Designing a minibinder for a Rhodococcus maleylpyruvate isomerase family enzyme

The target is a mycothiol-dependent enzyme of the maleylpyruvate isomerase family from Rhodococcus, or possibly one domain of it.

Target sequence: MNVDDIWNTIDEQRARTADLLEQLTDDEWRRPSLCEDWTVRDVAAHLTLQQLTVVDFVRMVVRHPGGVNTIIRESSRDRARRPTQELIADLRGTIGSRRHNVGITPLEAMIDLLVHGQDIAVPLQRDLPMPPDAAAAGGP

Starting binder sequence: SPEEYVIAIVFQMMLDDLKRFLKWQKENGATPEEIAKLERLIANRAKIAAKITGKFSADEVREEFRKILGLN

Modelled complex:
């Protein structure tokens, strides 16, 4: 896949994931995800942390005592306090954006989106297909 | 520098995702070349994150970041 193909796949999956989240009941938002100790809500909130600025990360470090893993976990929990409609709107609002967190590649941004989509869909027994070619972006 | 610590956070956020994607790829017929690429990426991100967190303590970085934000 070239970079444009990666970003087109990301936008398609952003839309599919937002559409799935809009269908969830309040009970489904509270269900455990495939991520240990994270609910579906926690994972959805984590997906809204994919375009942070350096200043946003600086604030995360200041706000949460502890090491890297604690900072990440507590930042996602804070974000998860937002209404589900805000989380969905944030995700849908990223469609068309080519921004990603500092230091990673577009491929990694795609992987994060695909993996966490499954963390939500699988335990709820809902369909969110992984694009086979996108999943194999390291191919020829 | 404190900027490096931000990169460690971002890489740490990605490591679990990358490992779980690698597992999925192995289970769904990824080629040895695709698997090796992911393994190298995971090793690279883990090595860099570990180097930064070994060089800079979270408390020291937090103190520097408080100064940058004008907090006391």
């Amino acid at each position: 896949m070239n970079v444009d193909d990666i970003w087109n796949t990301i936008d398609e999956q952003r839309a599919r994931t937002a559409d799935l989240l809009e269908q969830l009941t309040d009970d489904e938002w509270r269900r455990p995800s495939l991520c240990e100790d994270w609910t579906v809500r926690d994972v959805a909130a984590h997906l809204t942390l994919q375009q942070l600025t350096v200043v946003d990360f600086v604030r995360m470090v200041v706000r949460h005592p502890g090491g890297v893993n604690t900072i990440i976990r507590e930042s996602s929990r804070d974000r998860a306090r937002r209404p589900t409609q805000e989380l969905i709107a944030d995700l849908r609002g990223t469609i068309g954006s080519r921004r990603h967190n500092v230091g990673i590649t577009p491929l990694e941004a795609m992987i994060d989106l695909l993996v966490h989509g499954q963390d939500i869909a699988v335990p709820l027994q809902r369909d969110l297909p992984m694009p086979p070619d996108a999943a194999a972006a390291g191919g020829p | 520098s404190p900027e490096e610590y931000v990169i460690a956070i971002v890489f740490q956020m990605m490591l679990d995702d990358l490992k779980r994607f690698l597992k999925w790829q192995k289970e769904n017929g990824a080629t040895p070349e695709e698997i090796a690429k992911l393994e190298r990426l995971i090793a690279n991100r883990a090595k860099i994150a570990a180097k930064i967190t070994g060089k800079f303590s979270a408390d020291e970085v937090r103190e520097e970041f408080r100064k940058i934000l004008g907090l006391n």

All structures and effects on binding described here are computed, and only experiments could confirm them.

1. The starting binder is the initial reference. In its first helix, Ile9 rests against target Phe57, Val68 and Ile72, and Leu18 against target Ile111. What do I9V and L18W do together? They are predicted to destabilize the complex greatly, so the reference stands. Val9 loses Ile72, while Trp18 trades Ile111 for target Glu108, which binder Leu41 stops touching. The bulky indole may fit poorly, but this design cannot separate the substitutions.

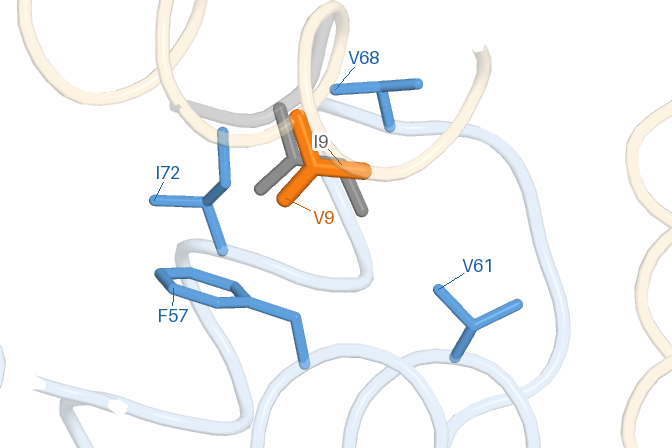
I9V beside target Phe57, Val68 and Ile72, with the old side chain gray, the new one orange and target residues blue. The close-ups each come from a single predicted structure, whose polar contacts are dashed; some don't hold up in repeat predictions, and the text doesn't count them.

2. What happens with I9V alone, which shortens the binder side chain facing target Phe57, Val68 and Ile72? Predicted stability is about the same, and the reference keeps isoleucine. Valine reaches the same hydrophobic partners here, which points to L18W, alone or in combination, as the problem in design 1.

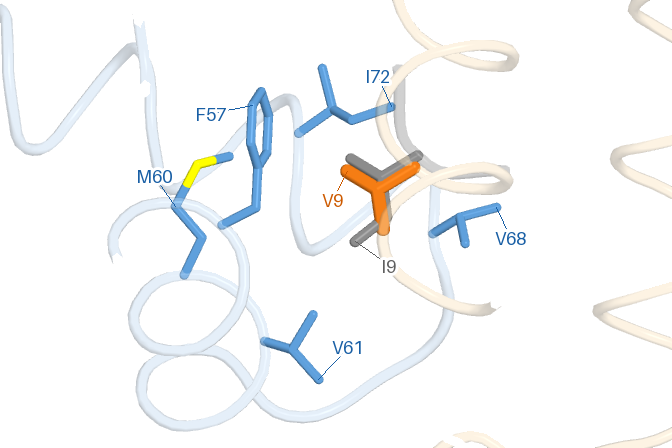
I9V among target Phe57, Val68 and Ile72.

3. Binder Leu18 touches target Ile111, and Arg66, in the third helix, touches target Val62. How does L18R with R66Q fare? The pair is predicted to destabilize the complex severely and is dropped. Gln66 keeps Val62, and Arg18 keeps Ile111 while forming salt bridges with target Glu108 and Asp112. However, binder Asp17 and Arg20 lose their packing against target Asp112 and Val115. Burying a charge may cost more than the salt bridges repay, though R66Q could contribute.

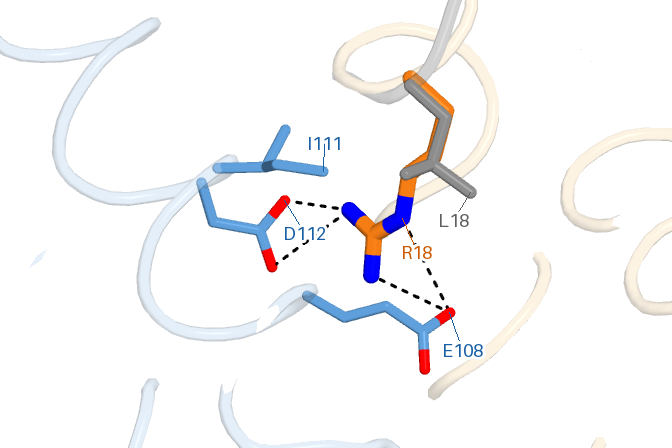
L18R with target Glu108, Ile111 and Asp112.

4. Leu41, in the binder's second helix, lies against target Glu108, and Phe65, in the third, covers target Val58 and Val61. What follows from L41Y with F65V? A large destabilization is predicted, and neither is kept. Tyr41 hydrogen bonds to target Thr105 and Glu108, and Val65 adds target Val62. Yet binder Phe11 leaves target Ile104, and binder Arg62 loses its hydrogen bond to the target's Val61 backbone. Either substitution might unsettle the fit.

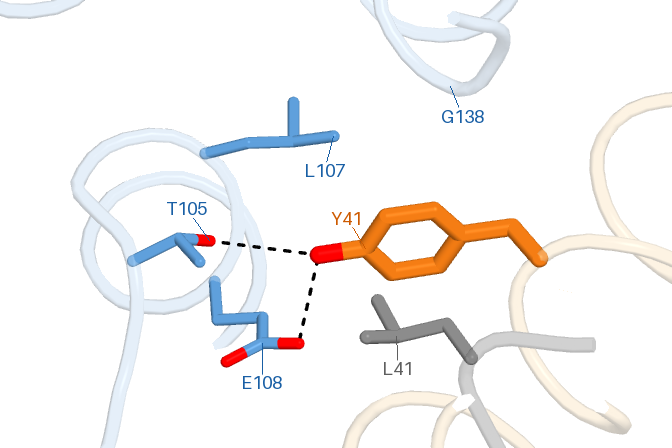
L41Y near target Thr105, Leu107 and Glu108.

5. Binder Phe21, in the first helix, sits against target Ile111, Val115 and Met130. What is the effect of F21E? It is predicted to destabilize the complex greatly and is discarded. No reliable bound arrangement emerges, probably because a carboxylate sheds water poorly and cannot replace a ring on this hydrophobic patch.

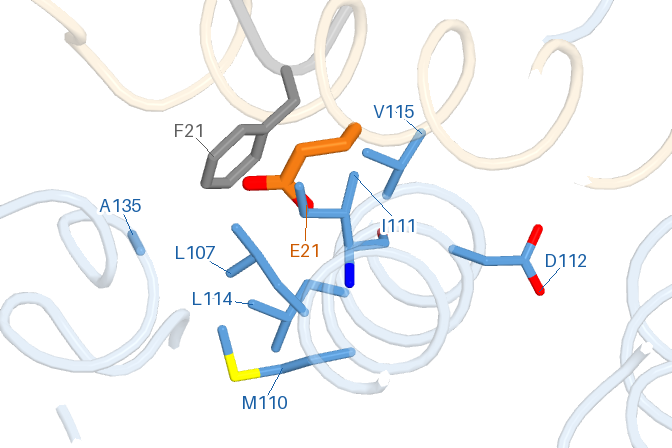
F21E overlaid on the reference pose, near target Ile111, Leu114 and Val115.

6. What if I9Y and F21N change both the binder residue facing target Phe57, Val68 and Ile72 and the one facing Ile111, Val115 and Met130? The design is predicted to destabilize the complex severely, and the reference stays. The binder's placement becomes uncertain. Losing Phe21 could suffice, as in design 5, so little can be concluded about Tyr9.

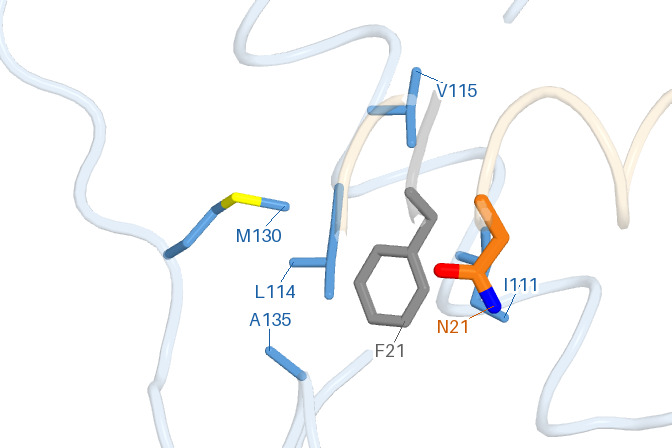
F21N overlaid on the reference pose, near target Ile111, Val115 and Met130.

7. Binder Leu38, in the second helix, only grazes target Ile111. What does L38F do? It leaves predicted stability essentially unchanged and is not adopted. The ring reaches target Leu107, Ile111 and Gly138, and binder Phe21 and Trp24 gain target Ala134. There seems to be room for it, but the added contacts bring no evident benefit.

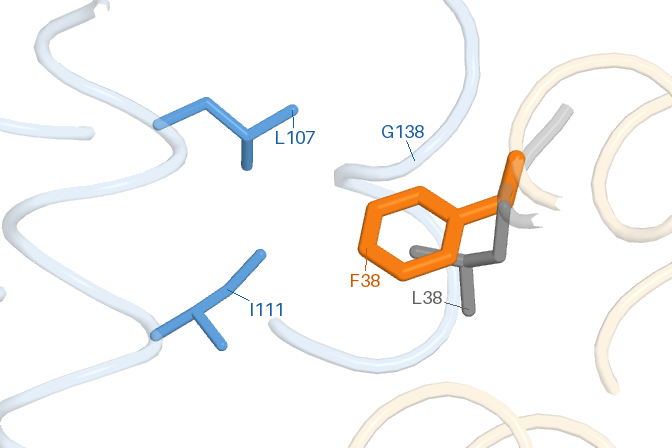
L38F with target Leu107, Ile111 and Gly138.

8. Binder Phe21 covers target Ile111, Val115 and Met130, with binder Leu38 at the edge of Ile111. How do F21H and L38K perform together? They are predicted to destabilize the complex greatly and are set aside. No dependable pose is found. Both bring polar groups to a hydrophobic surface, a plausible cause, although their shares are unknown.

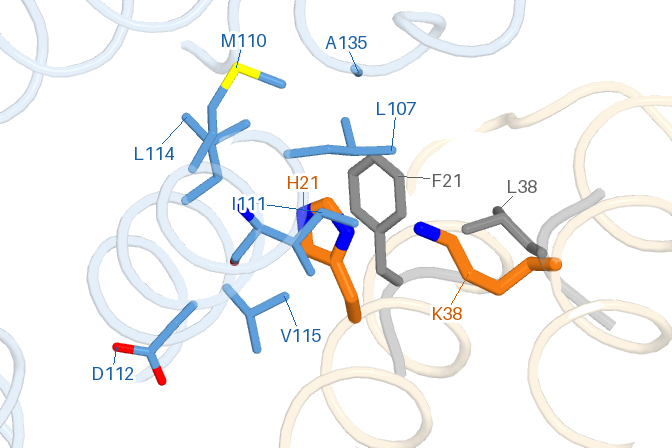
F21H and L38K overlaid on the reference pose, with target Leu107, Ile111 and Val115.

9. Binder Val6, early in the first helix, touches target Phe57. What comes of V6A? The predicted effect is roughly neutral, and valine stays. Alanine still meets Phe57, while binder Val10 shifts from target Val102 to Ile104. A methyl group appears sufficient here.

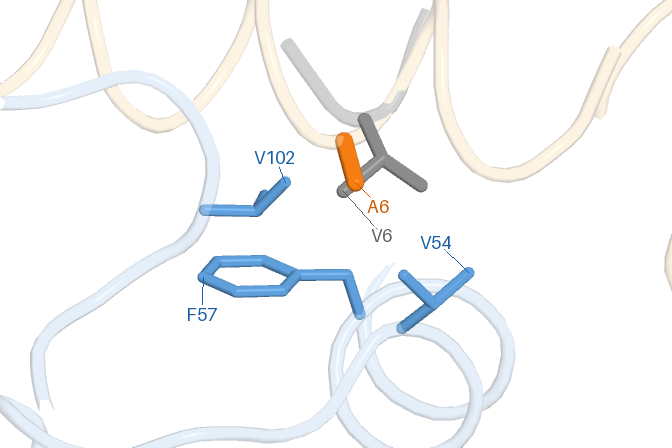
V6A near target Val54, Phe57 and Val102.

10. What does F21K do in place of the binder ring that contacts target Ile111, Val115 and Met130? Severe destabilization is predicted, so Phe21 remains. Again the binder has no well-defined placement. With acidic, basic and neutral polar replacements faring alike, the likely common cause is loss of the hydrophobic ring.

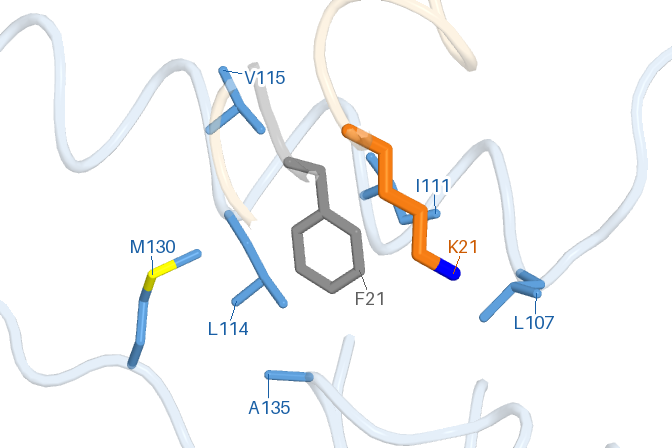
F21K overlaid on the reference pose, near target Ile111, Val115 and Met130.

11. Binder Gln12, in the first helix, touches target Val68 and Ile72 and hydrogen bonds to Asn69, while binder Phe65 covers target Val58 and Val61. What about Q12L with F65L? The pair is predicted to destabilize the complex and is not retained. Leu12 holds only Val68. Leu65 keeps its partners and adds target Val62, but binder Arg62 and Arg66 lose packing nearby. Either the missing hydrogen bond or the missing ring could be responsible.

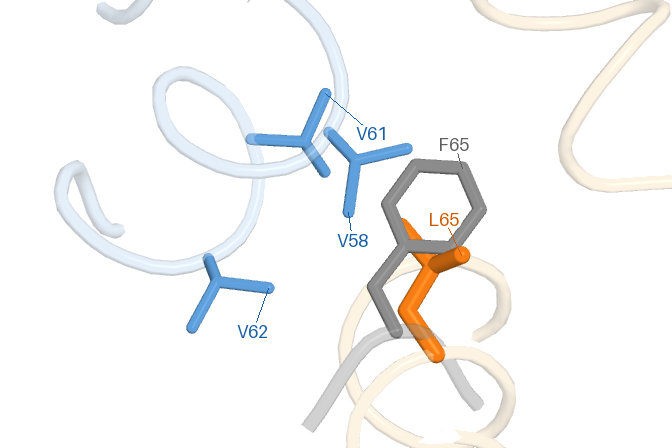
F65L against target Val58, Val61 and Val62.

12. How does V6Y, enlarging the binder residue that touches target Phe57, affect the design? It is predicted to destabilize the complex, and the reference is unchanged. Tyr6 spreads across target Leu52, Val54, Phe57, Asn101 and Val102, hydrogen bonding to Asn101 and the Leu52 backbone. These gains do not explain the result, though tolerance of alanine suggests the site suits small residues.

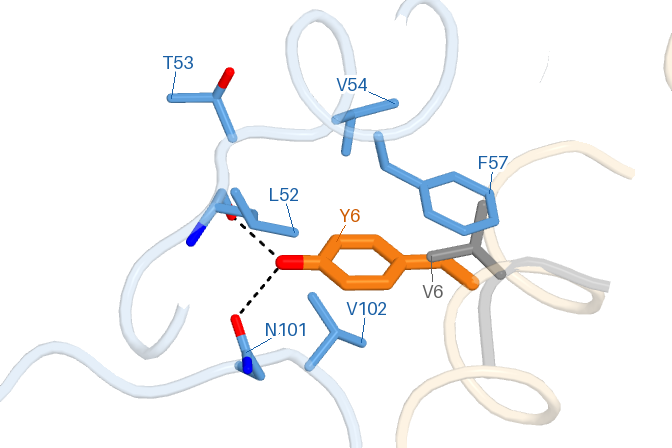
V6Y among target Leu52, Val54, Phe57, Asn101 and Val102.

13. Binder Glu3, near the start of the first helix, has no persistent target contact. What does E3L do? It is predicted to stabilize the complex, and this design becomes the reference. Leu3 only brushes target Val54 and Val58, so direct packing explains little. Removing a charge beside these hydrophobic residues may help.

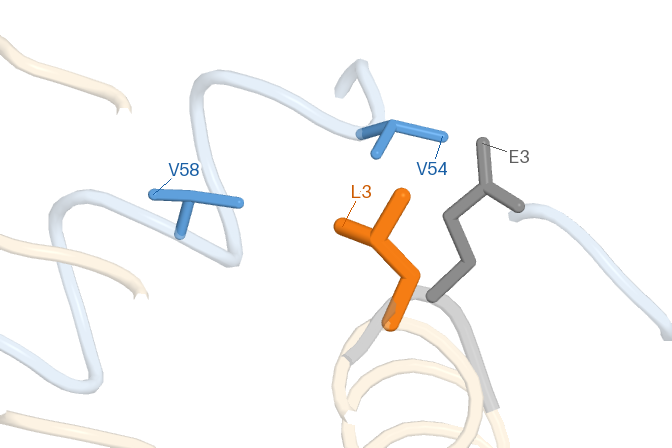
E3L near target Val54 and Val58.

14. In this reference, binder Gln12 touches target Val68 and Ile72, and Glu34, in the second helix, skims target Ala136. What results from Q12K with E34T? Predicted stability hardly changes, and neither is carried forward. Lys12 keeps only Val68, and Thr34 meets target Ala135. Binder Lys37 gains a hydrogen bond to the target's Gly138 backbone as binder Gln25 loses its bond to the Ala135 backbone, perhaps an even exchange.

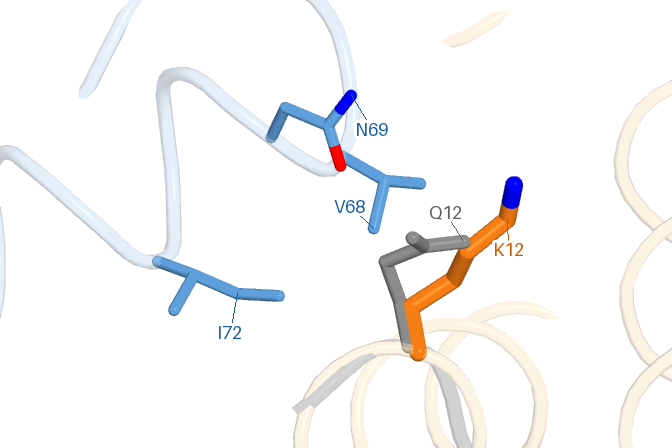
Q12K beside target Val68, Asn69 and Ile72.

15. Binder Ser57 lies in a loop without lasting target contact. What happens when S57T accompanies Q12K, at the position facing target Val68 and Ile72? No appreciable change in stability is predicted, and the reference holds. Thr57 stays clear of the target, and Lys12 again loses Ile72, suggesting that this contact is dispensable.

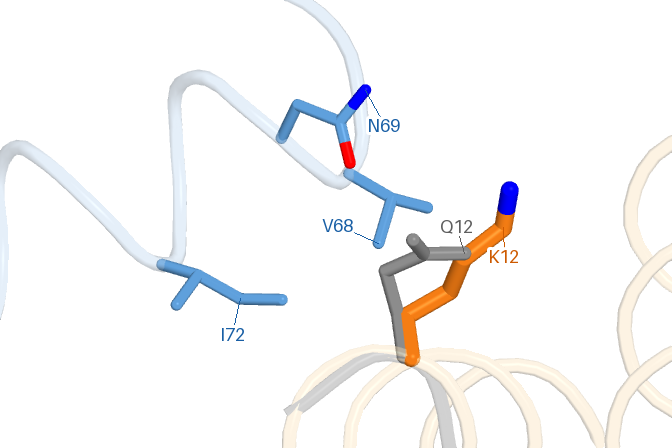
Q12K with target Val68, Asn69 and Ile72.

16. What is the effect of F65A alone, removing the binder ring over target Val58 and Val61? It is predicted to destabilize the complex and is not adopted. Ala65 scarcely reaches target Val58 and Val62, and the distant hydrogen bond from binder Gln25 to the target's Ala135 backbone disappears. The ring probably supplies useful hydrophobic cover, which may also bear on designs 4 and 11.

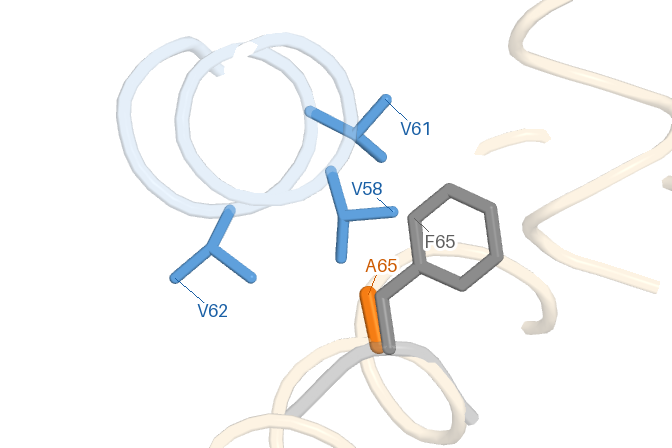
F65A opposite target Val58, Val61 and Val62.

17. Binder Arg45, in the second helix, forms a salt bridge with target Glu108. How does R45A fare? Destabilization is predicted, so arginine stays. Ala45 makes no lasting target contact, and binder Phe11, Met14 and Leu41 lose touch with target Gly103, Asp112 and Glu108, respectively. The salt bridge seems to steady the surrounding interface.

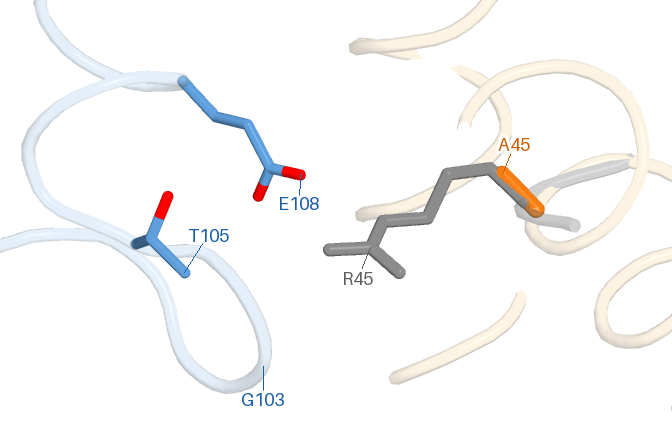
R45A near target Gly103, Thr105 and Glu108.

18. Binder Met14, midway along the first helix, touches target Ile104, Glu108 and Asp112, and binder Phe65 covers target Val58 and Val61. What do M14Y and F65A do together? They are predicted to stabilize the complex, and both enter the new reference. Tyr14 keeps methionine's partners, packs against target Gln50 and hydrogen bonds to Gln50 and Asn101, while Ala65 makes only glancing contact. Since F65A alone was unfavorable on the same reference, the gain most likely comes from tyrosine, whose ring fills the site and whose hydroxyl finds polar partners.

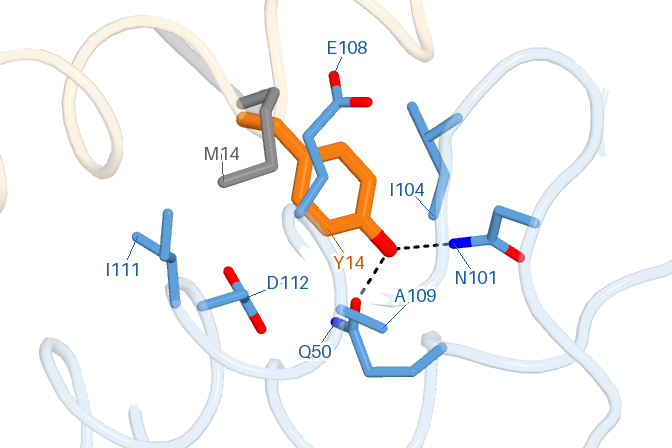
M14Y among target Gln50, Asn101, Ile104, Glu108 and Asp112.

19. Binder Thr53, in the second helix, lightly touches target Val68. What does T53E do? Predicted stability stays about level, and threonine is retained. Glu53 packs against Val68 and binder Ala65 against target Val61, but binder Arg62 loses its hydrogen bonds to the target backbone at Val61, His64 and Gly66. The gains and losses may cancel.

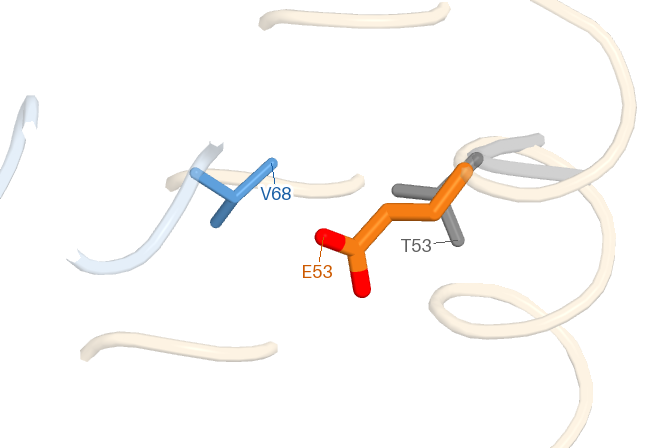
T53E beside target Val68.

The best design overall is design 18, which carries E3L, M14Y and F65A and is predicted to form a much more stable complex than the starting binder.

Final binder sequence: SPLEYVIAIVFQMYLDDLKRFLKWQKENGATPEEIAKLERLIANRAKIAAKITGKFSADEVREEARKILGLN

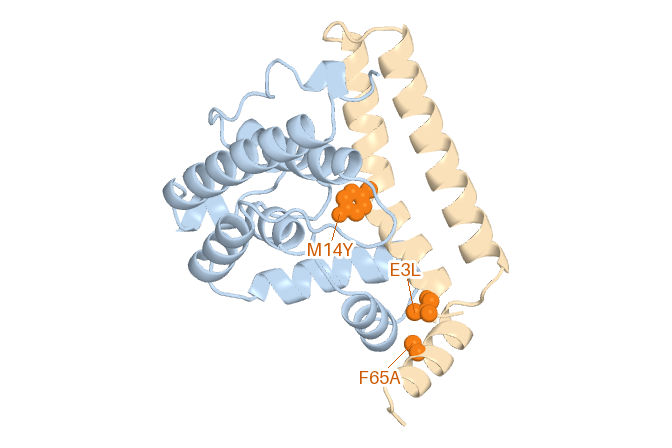
The final complex, with the target pale blue, the binder pale orange and the side chains that differ from the start as orange spheres.

The predictions favor a binder whose first helix carries most of the interface. Its position 21 wants a large hydrophobic side chain, such as phenylalanine, against target Ile111, Val115 and Met130, with leucine beside it at 18. Position 14 appears best served by tyrosine, reaching target Gln50 and Asn101. Around target Phe57, small residues suit binder position 6 and isoleucine or valine suits 9, while leucine is preferred to glutamate at 3.

In the other helices, the predictions favor Arg45 paired with target Glu108. Phenylalanine at binder position 65 outperforms alanine in the only direct comparison, so restoring it alongside Tyr14 is worth testing. The changes to avoid are polar or charged residues at 21, tyrosine at 6, removal of Arg45 and, less certainly, tryptophan or arginine at 18. Extra contacts alone do not ensure a gain in predicted stability, particularly when neighboring ones are lost.